The target is a YdeI/OmpD-associated family protein from Actinomycetes.

Target sequence: MTDDNLRFASADEFAAWLEANHRTAREVWVAMPKKGTAVPSVTRAEALEVALCYGWIDGKSFSRNVPDGWWAQRFSPRRPRSSWSKINCVKVEELVAAGRMRPAGLEQVELAKVNGRWAAAYAPSSTAEGPSDPPAARP

Starting minibinder: LERLYRRLDELIEAMRRARREGDEAGLQVLYDEAMAVLLRLVRRDPKNKKRIAKLLDQIDDVLYPGDDDAEPEDR

Backbone model:
Amino acid sequence: MTDDNLRFASADEFAAWLEANHRTAREVWVAMPKKGTAVPSVTRAEALEVALCYGWIDGKSFSRNVPDGWWAQRFSPRRPRSSWSKINCVKVEELVAAGRMRPAGLEQVELAKVNGRWAAAYAPSSTAEGPSDPPAARP
Amino acid sequence: LERLYRRLDELIEAMRRARREGDEAGLQVLYDEAMAVLLRLVRRDPKNKKRIAKLLDQIDDVLYPGDDDAEPEDR
């Protein structure tokens, strides 16, 4: 990955990268295989959980210079005034209870509570109970 | 505590200058320092949430004017 696209074979590999880099890096583009490409990889859901542990969040997804059968998701440190989804608030509470949150992630929760973003968390665009929309990576 | 607030005000003003001068690398360094001071204030002066939130808004406005909701579109 020559354009800052990185591949991680597992959630643990992504967590190790964030542990080493989360304070100094401004972003990471995580390349992940599309359905039908049989390569070991962190999943999007796993990557989001790990990112939340370090106070990072996924952003716009698009890709340049990724091979056919792949896509890339941008992760970056959460900005203090970014909105919080109710789903991510619940996920973070679960991560805290499981002892998985890192200091940087807890700092972002503190900031969100200070600026009212935690209390104002919005419902996701898909509000139906049960199934969530699939992460369809349609170009 | 007032020393930390004064330091943060100084950092915010330095950030405004860096942005006006187009010093993007300097702006990022100042932002990182300002956030570190602000987090210390959150922990040491938690009763002043309104004051701290206004300072956080000032920091964010310098770096990201026009506010965007950067929360992800999908799950």
């Amino acid at each position: 990955m020559t354009d800052d696209n990185l591949r991680f074979a597992s959630a643990d590999e992504f967590a190790a990268w964030l542990e080493a880099n989360h304070r100094t890096a401004r972003e990471v583009w995580v390349a992940m295989p599309k359905k039908g490409t049989a390569v070991p990889s962190v999943t999007r859901a796993e990557a989001l959980e790990v990112a939340l542990c370090y106070g990072w969040i996924d952003g716009k997804s698009f890709s340049r210079n990724v091979p056919d059968g792949w896509w890339a998701q941008r992760f970056s440190p959460r900005r203090p005034r970014s909105s919080w989804s109710k789903i991510n608030c619940v996920k973070v509470e679960e991560l805290v209870a499981a002892g998985r949150m890192r200091p940087a992630g807890l700092e972002q929760v503190e900031l969100a509570k200070v600026n009212g973003r935690w209390a104002a968390a919005y419902a996701p665009s898909s509000t139906a109970e049960g199934p969530s929309d699939p992460p369809a990576a349609r170009p | 505590l007032e020393r930390l607030y004064r330091r943060l005000d100084e950092l915010i003003e330095a950030m405004r200058r860096a942005r006006r001068e187009g010093d993007e690398a300097g702006l990022q360094v100042l932002y990182d320092e300002a956030m570190a001071v602000l987090l210390r204030l959150v922990r040491r002066d938690p009763k002043n949430k309104k004051r701290i939130a206004k300072l956080l808004d000032q920091i964010d406005d310098v770096l990201y004017p026009g506010d965007d909701d950067a929360e992800p579109e999908d799950r």

All structures and effects here were computed, and none has been confirmed by experiment.

The first mutant was Leu38→Val/Asp67→Glu/Pro72→Gln, with one mutation in the binder's second helix and two in its C-terminal tail. The old residues had no assignable contacts, since the starting design lacked a reliable docking position. The mutant ranked better and became the parent sequence. Glu67 made a backbone hydrogen bond with target Arg79, while Val38 grazed target Leu111 and Gln72 grazed target Asp58 and Gly59. Removing a proline may have freed the tail to settle.

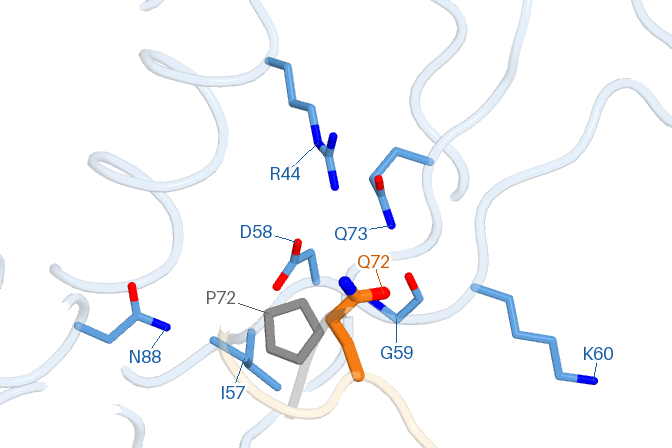
Pro72→Gln near target Asp58 and Gly59, with the old side chain gray, the new one orange and target residues blue. In every panel, a dashed line is a polar contact in that particular model; only those that persist from model to model count as bonds in the text.

Leu56→Asn/Asp60→Ala/Glu71→Gly came next. In the third helix, Leu56 had packed on target Leu111 and Asp60 had formed salt bridges with target Arg79 and Arg81; in the tail, Glu71 had paired with target Arg74. Computed binding went down. No clear placement remained, perhaps because so many contacts were removed together.

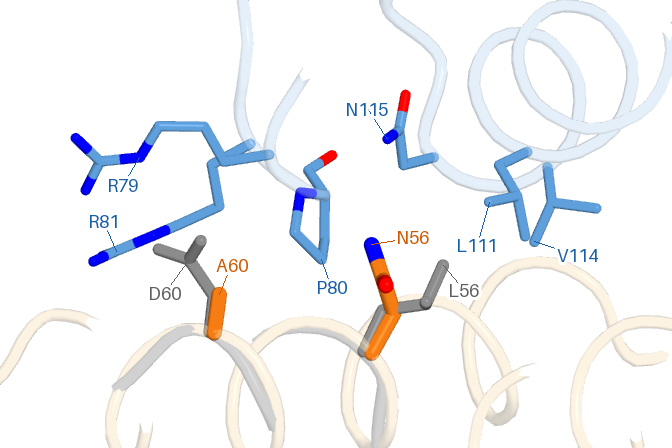
Leu56→Asn/Asp60→Ala, overlaid on the earlier design's pose, near target Arg79, Pro80, Arg81 and Leu111.

Val38→Asp/Arg75→Lys changed two marginal contacts, Val38 with target Leu111 and Arg75 with target Arg44. The calculation strongly disfavored it, and the docking became uncertain. A carboxylate at a hydrophobic helix position seemed the likelier culprit than the exchange of one basic residue for another.

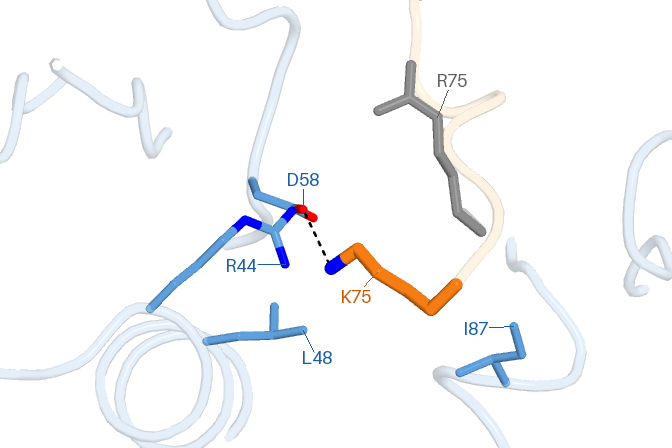
Arg75→Lys near target Arg44 and Asp58.

In Lys49→Glu/Gln72→Arg/Asp74→Glu, the original lysine had brushed target Lys113 and Val114, and the glutamine target Asp58 and Gly59. Asp74 had rested on target Ser85, near the like charge of target Asp58. This mutant ranked worse and had no dependable pose. Arg72 may have been unwelcome near the target's arginine-rich loop.

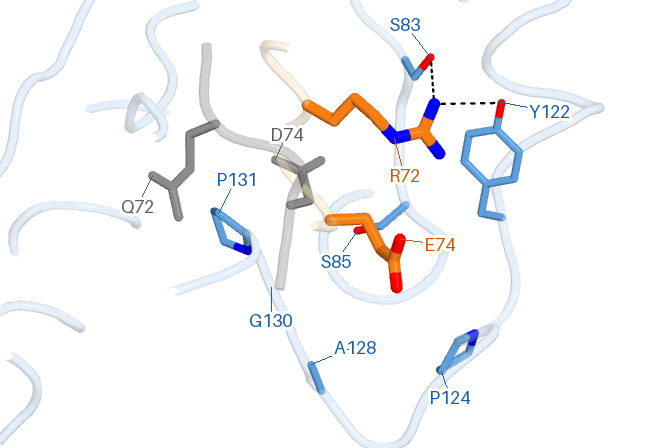
Gln72→Arg/Asp74→Glu with target Ser83, Ser85 and Tyr122.

Val42→Phe/Arg43→Asn/Ala53→Gly altered three residues facing one target helix. Val42 had packed on its Val114, Arg43 had paired with its Glu110, and Ala53 had touched its Asn115. The combination was predicted to destabilize the complex. With the placement unresolved, crowding by the ring, the missing charge and a helix loosened by glycine were all possible causes.

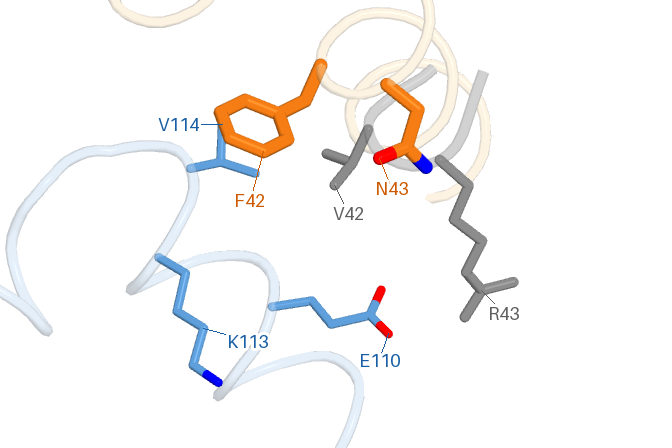
Val42→Phe/Arg43→Asn beside target Glu110, Lys113 and Val114.

Lys49→Phe/Asp69→Glu replaced the lysine at the edge of target Lys113 and Val114, along with an aspartate that touched target Ser82 and hydrogen-bonded to target Ser83. It was disfavored by the calculation, which found no firm arrangement. The sparse original contacts offered little explanation.

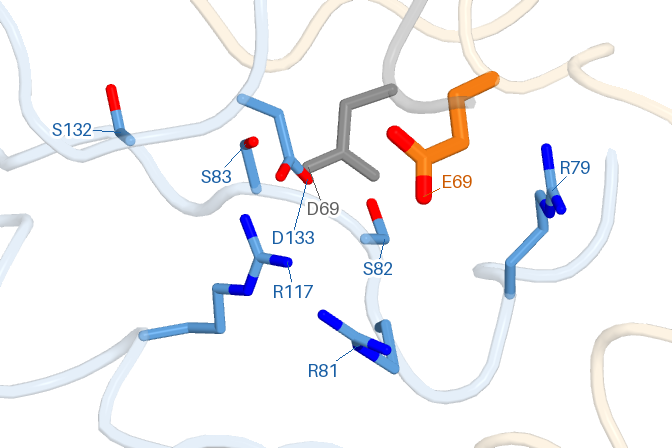
Asp69→Glu near target Arg81, Ser82 and Ser83.

Ala53→Ile/Asp60→Ala enlarged the residue against target Asn115 and removed the acid paired with target Arg79 and Arg81. Computed binding fell sharply, and no trustworthy pose emerged. Isoleucine may have been too bulky at this spot, although its effect could not be separated from the loss of the salt bridges.

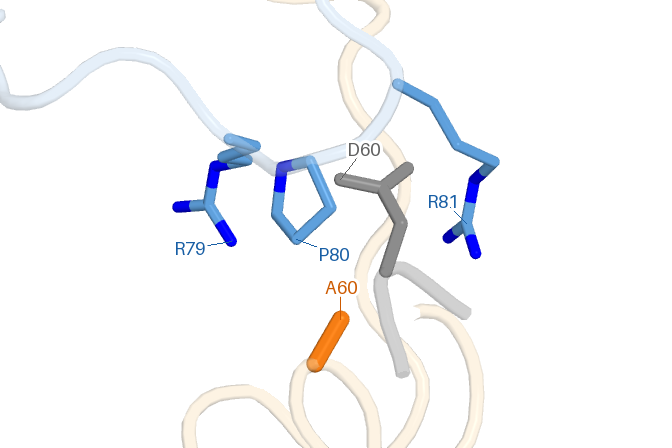
Asp60→Ala facing target Arg79, Pro80 and Arg81.

Asp57→Gly/Asp60→Ala removed two acids from the third helix: Asp57, which had leaned on target Arg81, and again the bridging Asp60. The calculation favored this mutant, making it the parent sequence. Ala60 still packed on target Pro80 and Arg81, Gly57 only skimmed that arginine, and binder Asp68 lost a backbone hydrogen bond with target Arg79. The salt bridges were evidently dispensable here, perhaps because smaller residues let the helix sit closer to the loop.

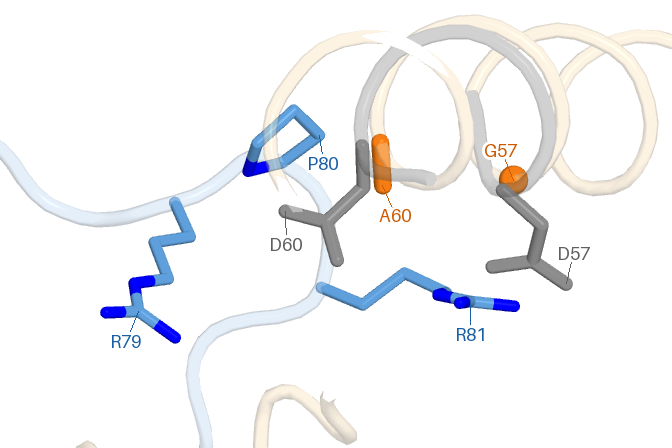
Asp57→Gly/Asp60→Ala against target Arg79, Pro80 and Arg81.

Leu39→Phe/Glu71→Gly changed a second-helix leucine lying on target Glu107 and Leu111, and a glutamate that by then had no lasting contact. It ranked far worse. Phe39 kept the same partners, Gly71 made a backbone hydrogen bond with target Arg74, and binder Asp74 gained a hydrogen bond to target Ser85. However, binder Gln72 lost its hold on target Arg78 and Arg79, suggesting that the neighboring glycine had unsettled the tail.

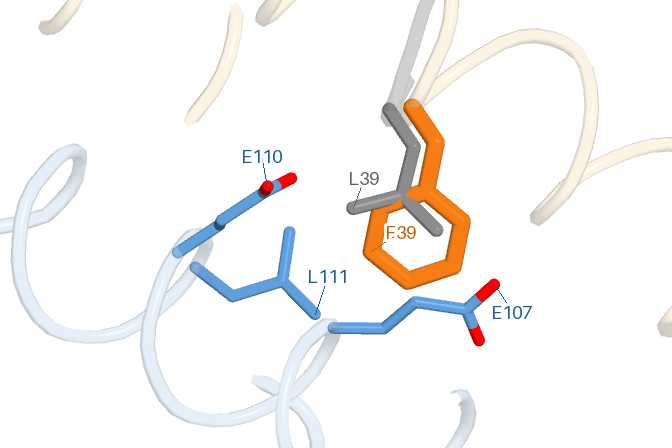
Leu39→Phe beside target Glu107, Glu110 and Leu111.

Ala53→Val/Leu63→Gln involved the alanine on target Asn115 and a third-helix leucine away from the interface. The pair was predicted to stabilize the complex and was carried forward. Val53 reached both Val114 and Asn115 of the target, while binder Lys49 and Ile52 left Val114. Gln63 stayed out of contact, but binder Tyr64 now packed on target Pro80, and Asp74 hydrogen-bonded to target Ser85. Valine plausibly filled space that alanine had left open.

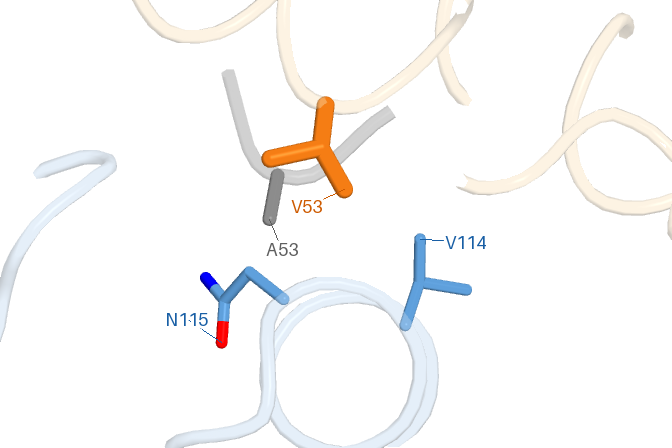
Ala53→Val against target Val114 and Asn115.

Before Leu56→Phe/Gly57→Asp/Arg75→Tyr, Leu56 lay on target Pro80, Gly57 made a backbone hydrogen bond with target Arg81, and Arg75 had no steady partner. The mutant ranked worse. Phe56 added target Leu111 and Asn115, Asp57 paired with target Arg81, and Tyr75 made only glancing contacts. Meanwhile binder Arg43 lost target Glu110 and Val53 lost target Asn115, so the ring at 56 may have wedged the helices apart.

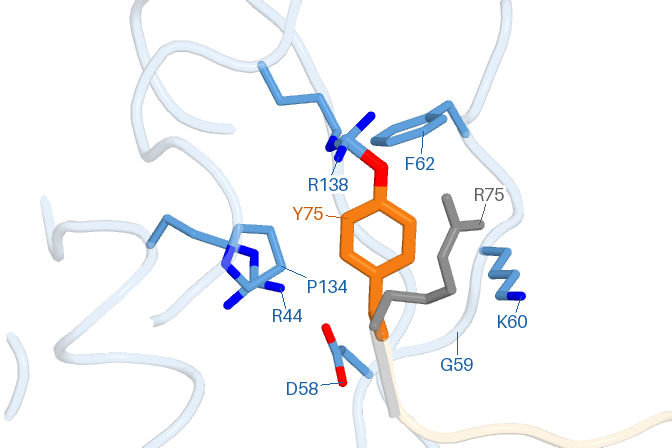
Arg75→Tyr near target Arg44, Asp58, Gly59, Lys60 and Phe62.

Glu73→Thr/Arg75→Leu was confined to the tail, where Glu73 had touched target Lys60 and Arg75 had been free. Predicted binding went down. Thr73 packed on target Gly59 and Lys60, and Leu75 just reached target Ile87. These small gains perhaps failed to repay the loss of an acid beside a lysine.

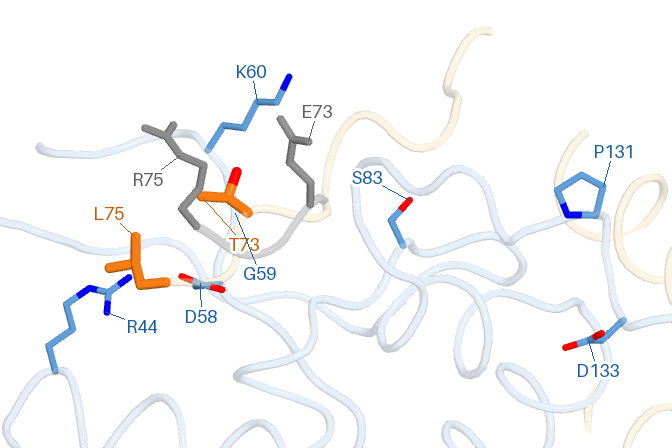
Glu73→Thr/Arg75→Leu near target Asp58, Gly59 and Lys60.

Tyr31→Phe/Leu39→Phe/Val42→Ile made the second helix more hydrophobic where it met the target: at Pro80, at Glu107 and Leu111, and at Val114, respectively. The calculation disfavored it. All those contacts survived, Ile42 added target Leu111, and further contacts appeared elsewhere, so the interface did not explain the decline.

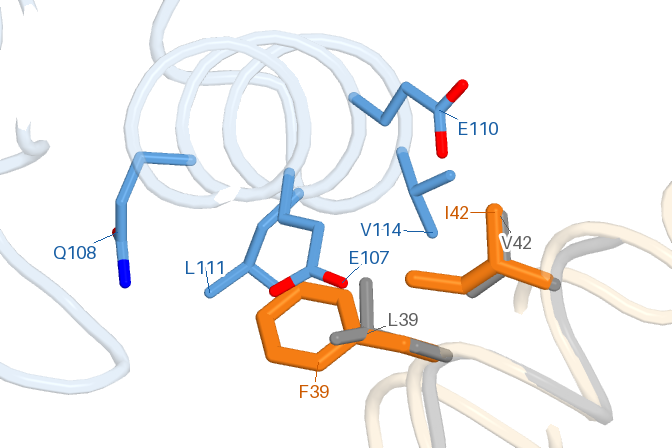
Leu39→Phe/Val42→Ile beside target Glu107, Leu111 and Val114.

In Val38→Ile/Leu39→Ile/Asp74→Glu, the two helix residues had bordered target Leu111. Asp74 had by now acquired a salt bridge with target Arg78 and hydrogen bonds to target Ser85 and Asn88. Computed binding was essentially unchanged, and the parent sequence stayed. The isoleucines preserved the old contacts, whereas Glu74 merely brushed target Lys60. That so rich a network could vanish without a net penalty suggested it mattered less than it appeared to.

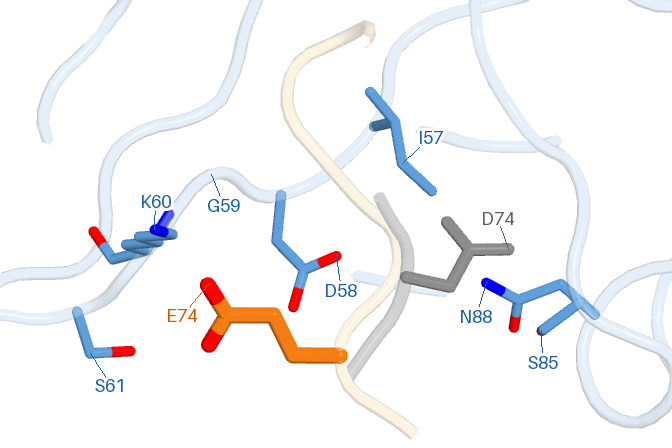
Asp74→Glu with target Lys60, Ser85 and Asn88.

Met35→Arg/Leu56→His/Arg75→Glu replaced a methionine on target Pro80 and Leu111, the leucine on that same proline, and the unpartnered terminal arginine. It was predicted to destabilize the complex. Arg35 formed a salt bridge with target Glu107, Glu75 formed one with target Arg44, and His56 packed on target Pro80 and Leu111. Exposed ion pairs probably could not replace the methionine's nonpolar packing, and binder Arg19 also came close to target Arg26.

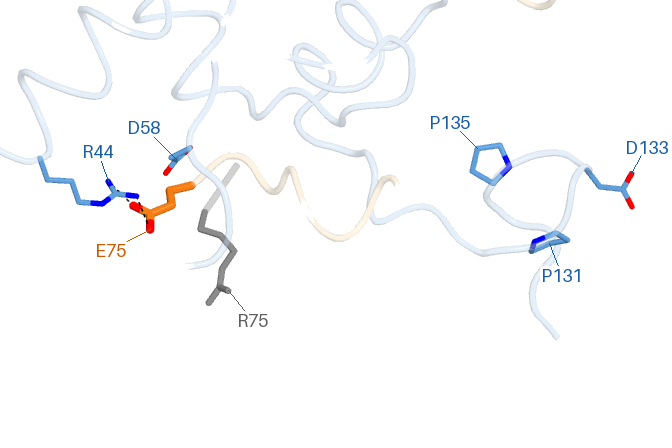
Arg75→Glu near target Arg44 and Asp58.

Leu39→Phe/Leu56→Asn/Gly57→Asn revisited the leucine on target Glu107 and Leu111, the leucine on target Pro80, and the glycine bonded to target Arg81. Computed binding went up, giving a new parent sequence. Phe39 extended to target Gln108, Asn56 hydrogen-bonded to the backbone of target Pro80, and Asn57 packed on target Arg81. Binder Val42 gained target Glu110 and Leu111, though Arg43 lost its salt bridge. The short amide may have suited the loop's exposed backbone, but both Phe39 and Asn56 had appeared in poorer mutants, so context seemed to matter.

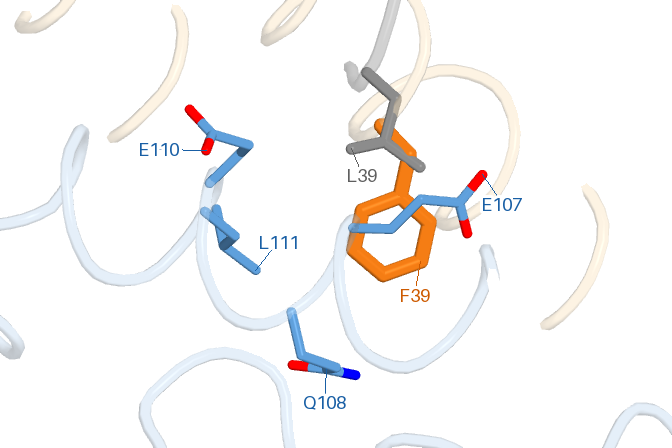
Leu39→Phe against target Glu107, Gln108 and Leu111.

Leu1→Pro/Asp69→Pro/Ala70→Gly changed the contact-free N-terminus and two tail residues. Asp69 had paired with target Arg81 and Arg117, and Ala70 had made a backbone hydrogen bond with target Lys60. This mutant ranked better and was kept. Pro69 barely reached target Ser83, and the other two had no lasting partners. The contacts did not account for the gain, although Pro-Gly often favors a turn and might have shaped the tail.

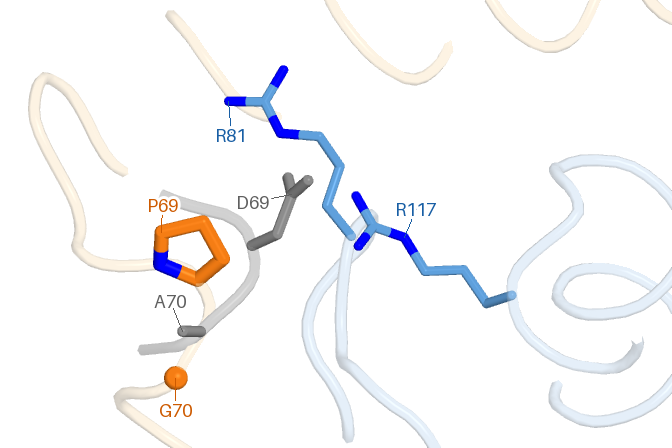
Asp69→Pro/Ala70→Gly near target Arg81 and Arg117.

Asp32→Ser/Met35→Tyr/Phe39→Tyr ran along the second helix. Asp32 had grazed target Arg23, Met35 had packed on target Pro80, and Phe39 had covered target Glu107, Gln108 and Leu111. The calculation strongly disfavored the mutant and could no longer place it reliably. Two bulky rings with polar hydroxyls may have fitted poorly against the proline and leucine.

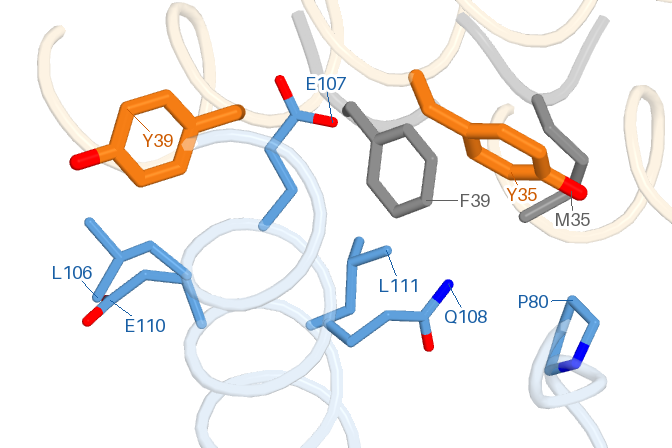
Met35→Tyr/Phe39→Tyr near target Pro80, Glu107 and Leu111.

The best design was therefore the Leu1→Pro/Asp69→Pro/Ala70→Gly mutant, including all the mutations it had inherited. It ranked far above the start and had a confidently predicted interface.

Final sequence: PERLYRRLDELIEAMRRARREGDEAGLQVLYDEAMAVVFRLVRRDPKNKKRIVKLNNQIADVQYPGEDPGEQEDR

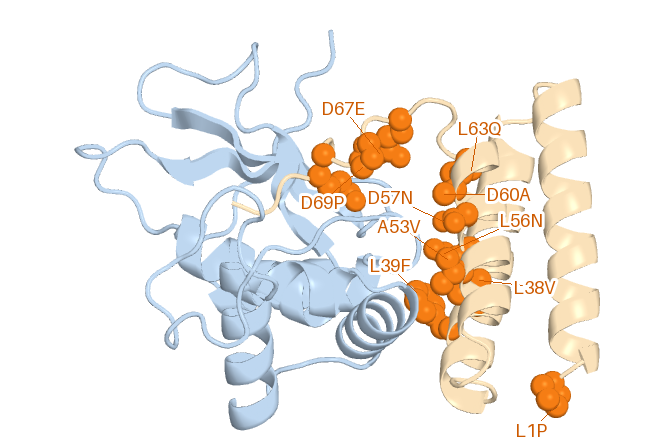
The final complex, with the target pale blue, the binder pale orange and side chains that differ from the start as orange spheres.

Overall, the predictions favored a binder that covered two target patches and anchored a tail nearby. On the target helix from Glu107 to Asn115, they favored fitted nonpolar side chains: binder Phe39 and Val42 over Leu111, and Ile52 and Val53 at Val114. Around target Pro80, they favored packing by binder Tyr31, Met35, Ala60 and Tyr64, with Asn56 bonding to the backbone. Binder Asp61 and Glu67 supplied acids for target Arg81 and Arg79. In the tail, Gln72 hydrogen-bonded to target Ser76, Pro77 and Arg79, while Asp74 engaged target Arg78, Ser85 and Asn88, though it appeared replaceable.

The predictions disfavored mutants carrying a charge at binder position 38, arginine or tyrosine at 35, isoleucine at 53, a ring at 42 or 56, or glycine at 71. Since mutations always came in groups, each of these was a caution rather than a proven cause. Extra salt bridges were no reliable route to better computed binding, and snug packing with well-placed hydrogen bonds seemed to count for more.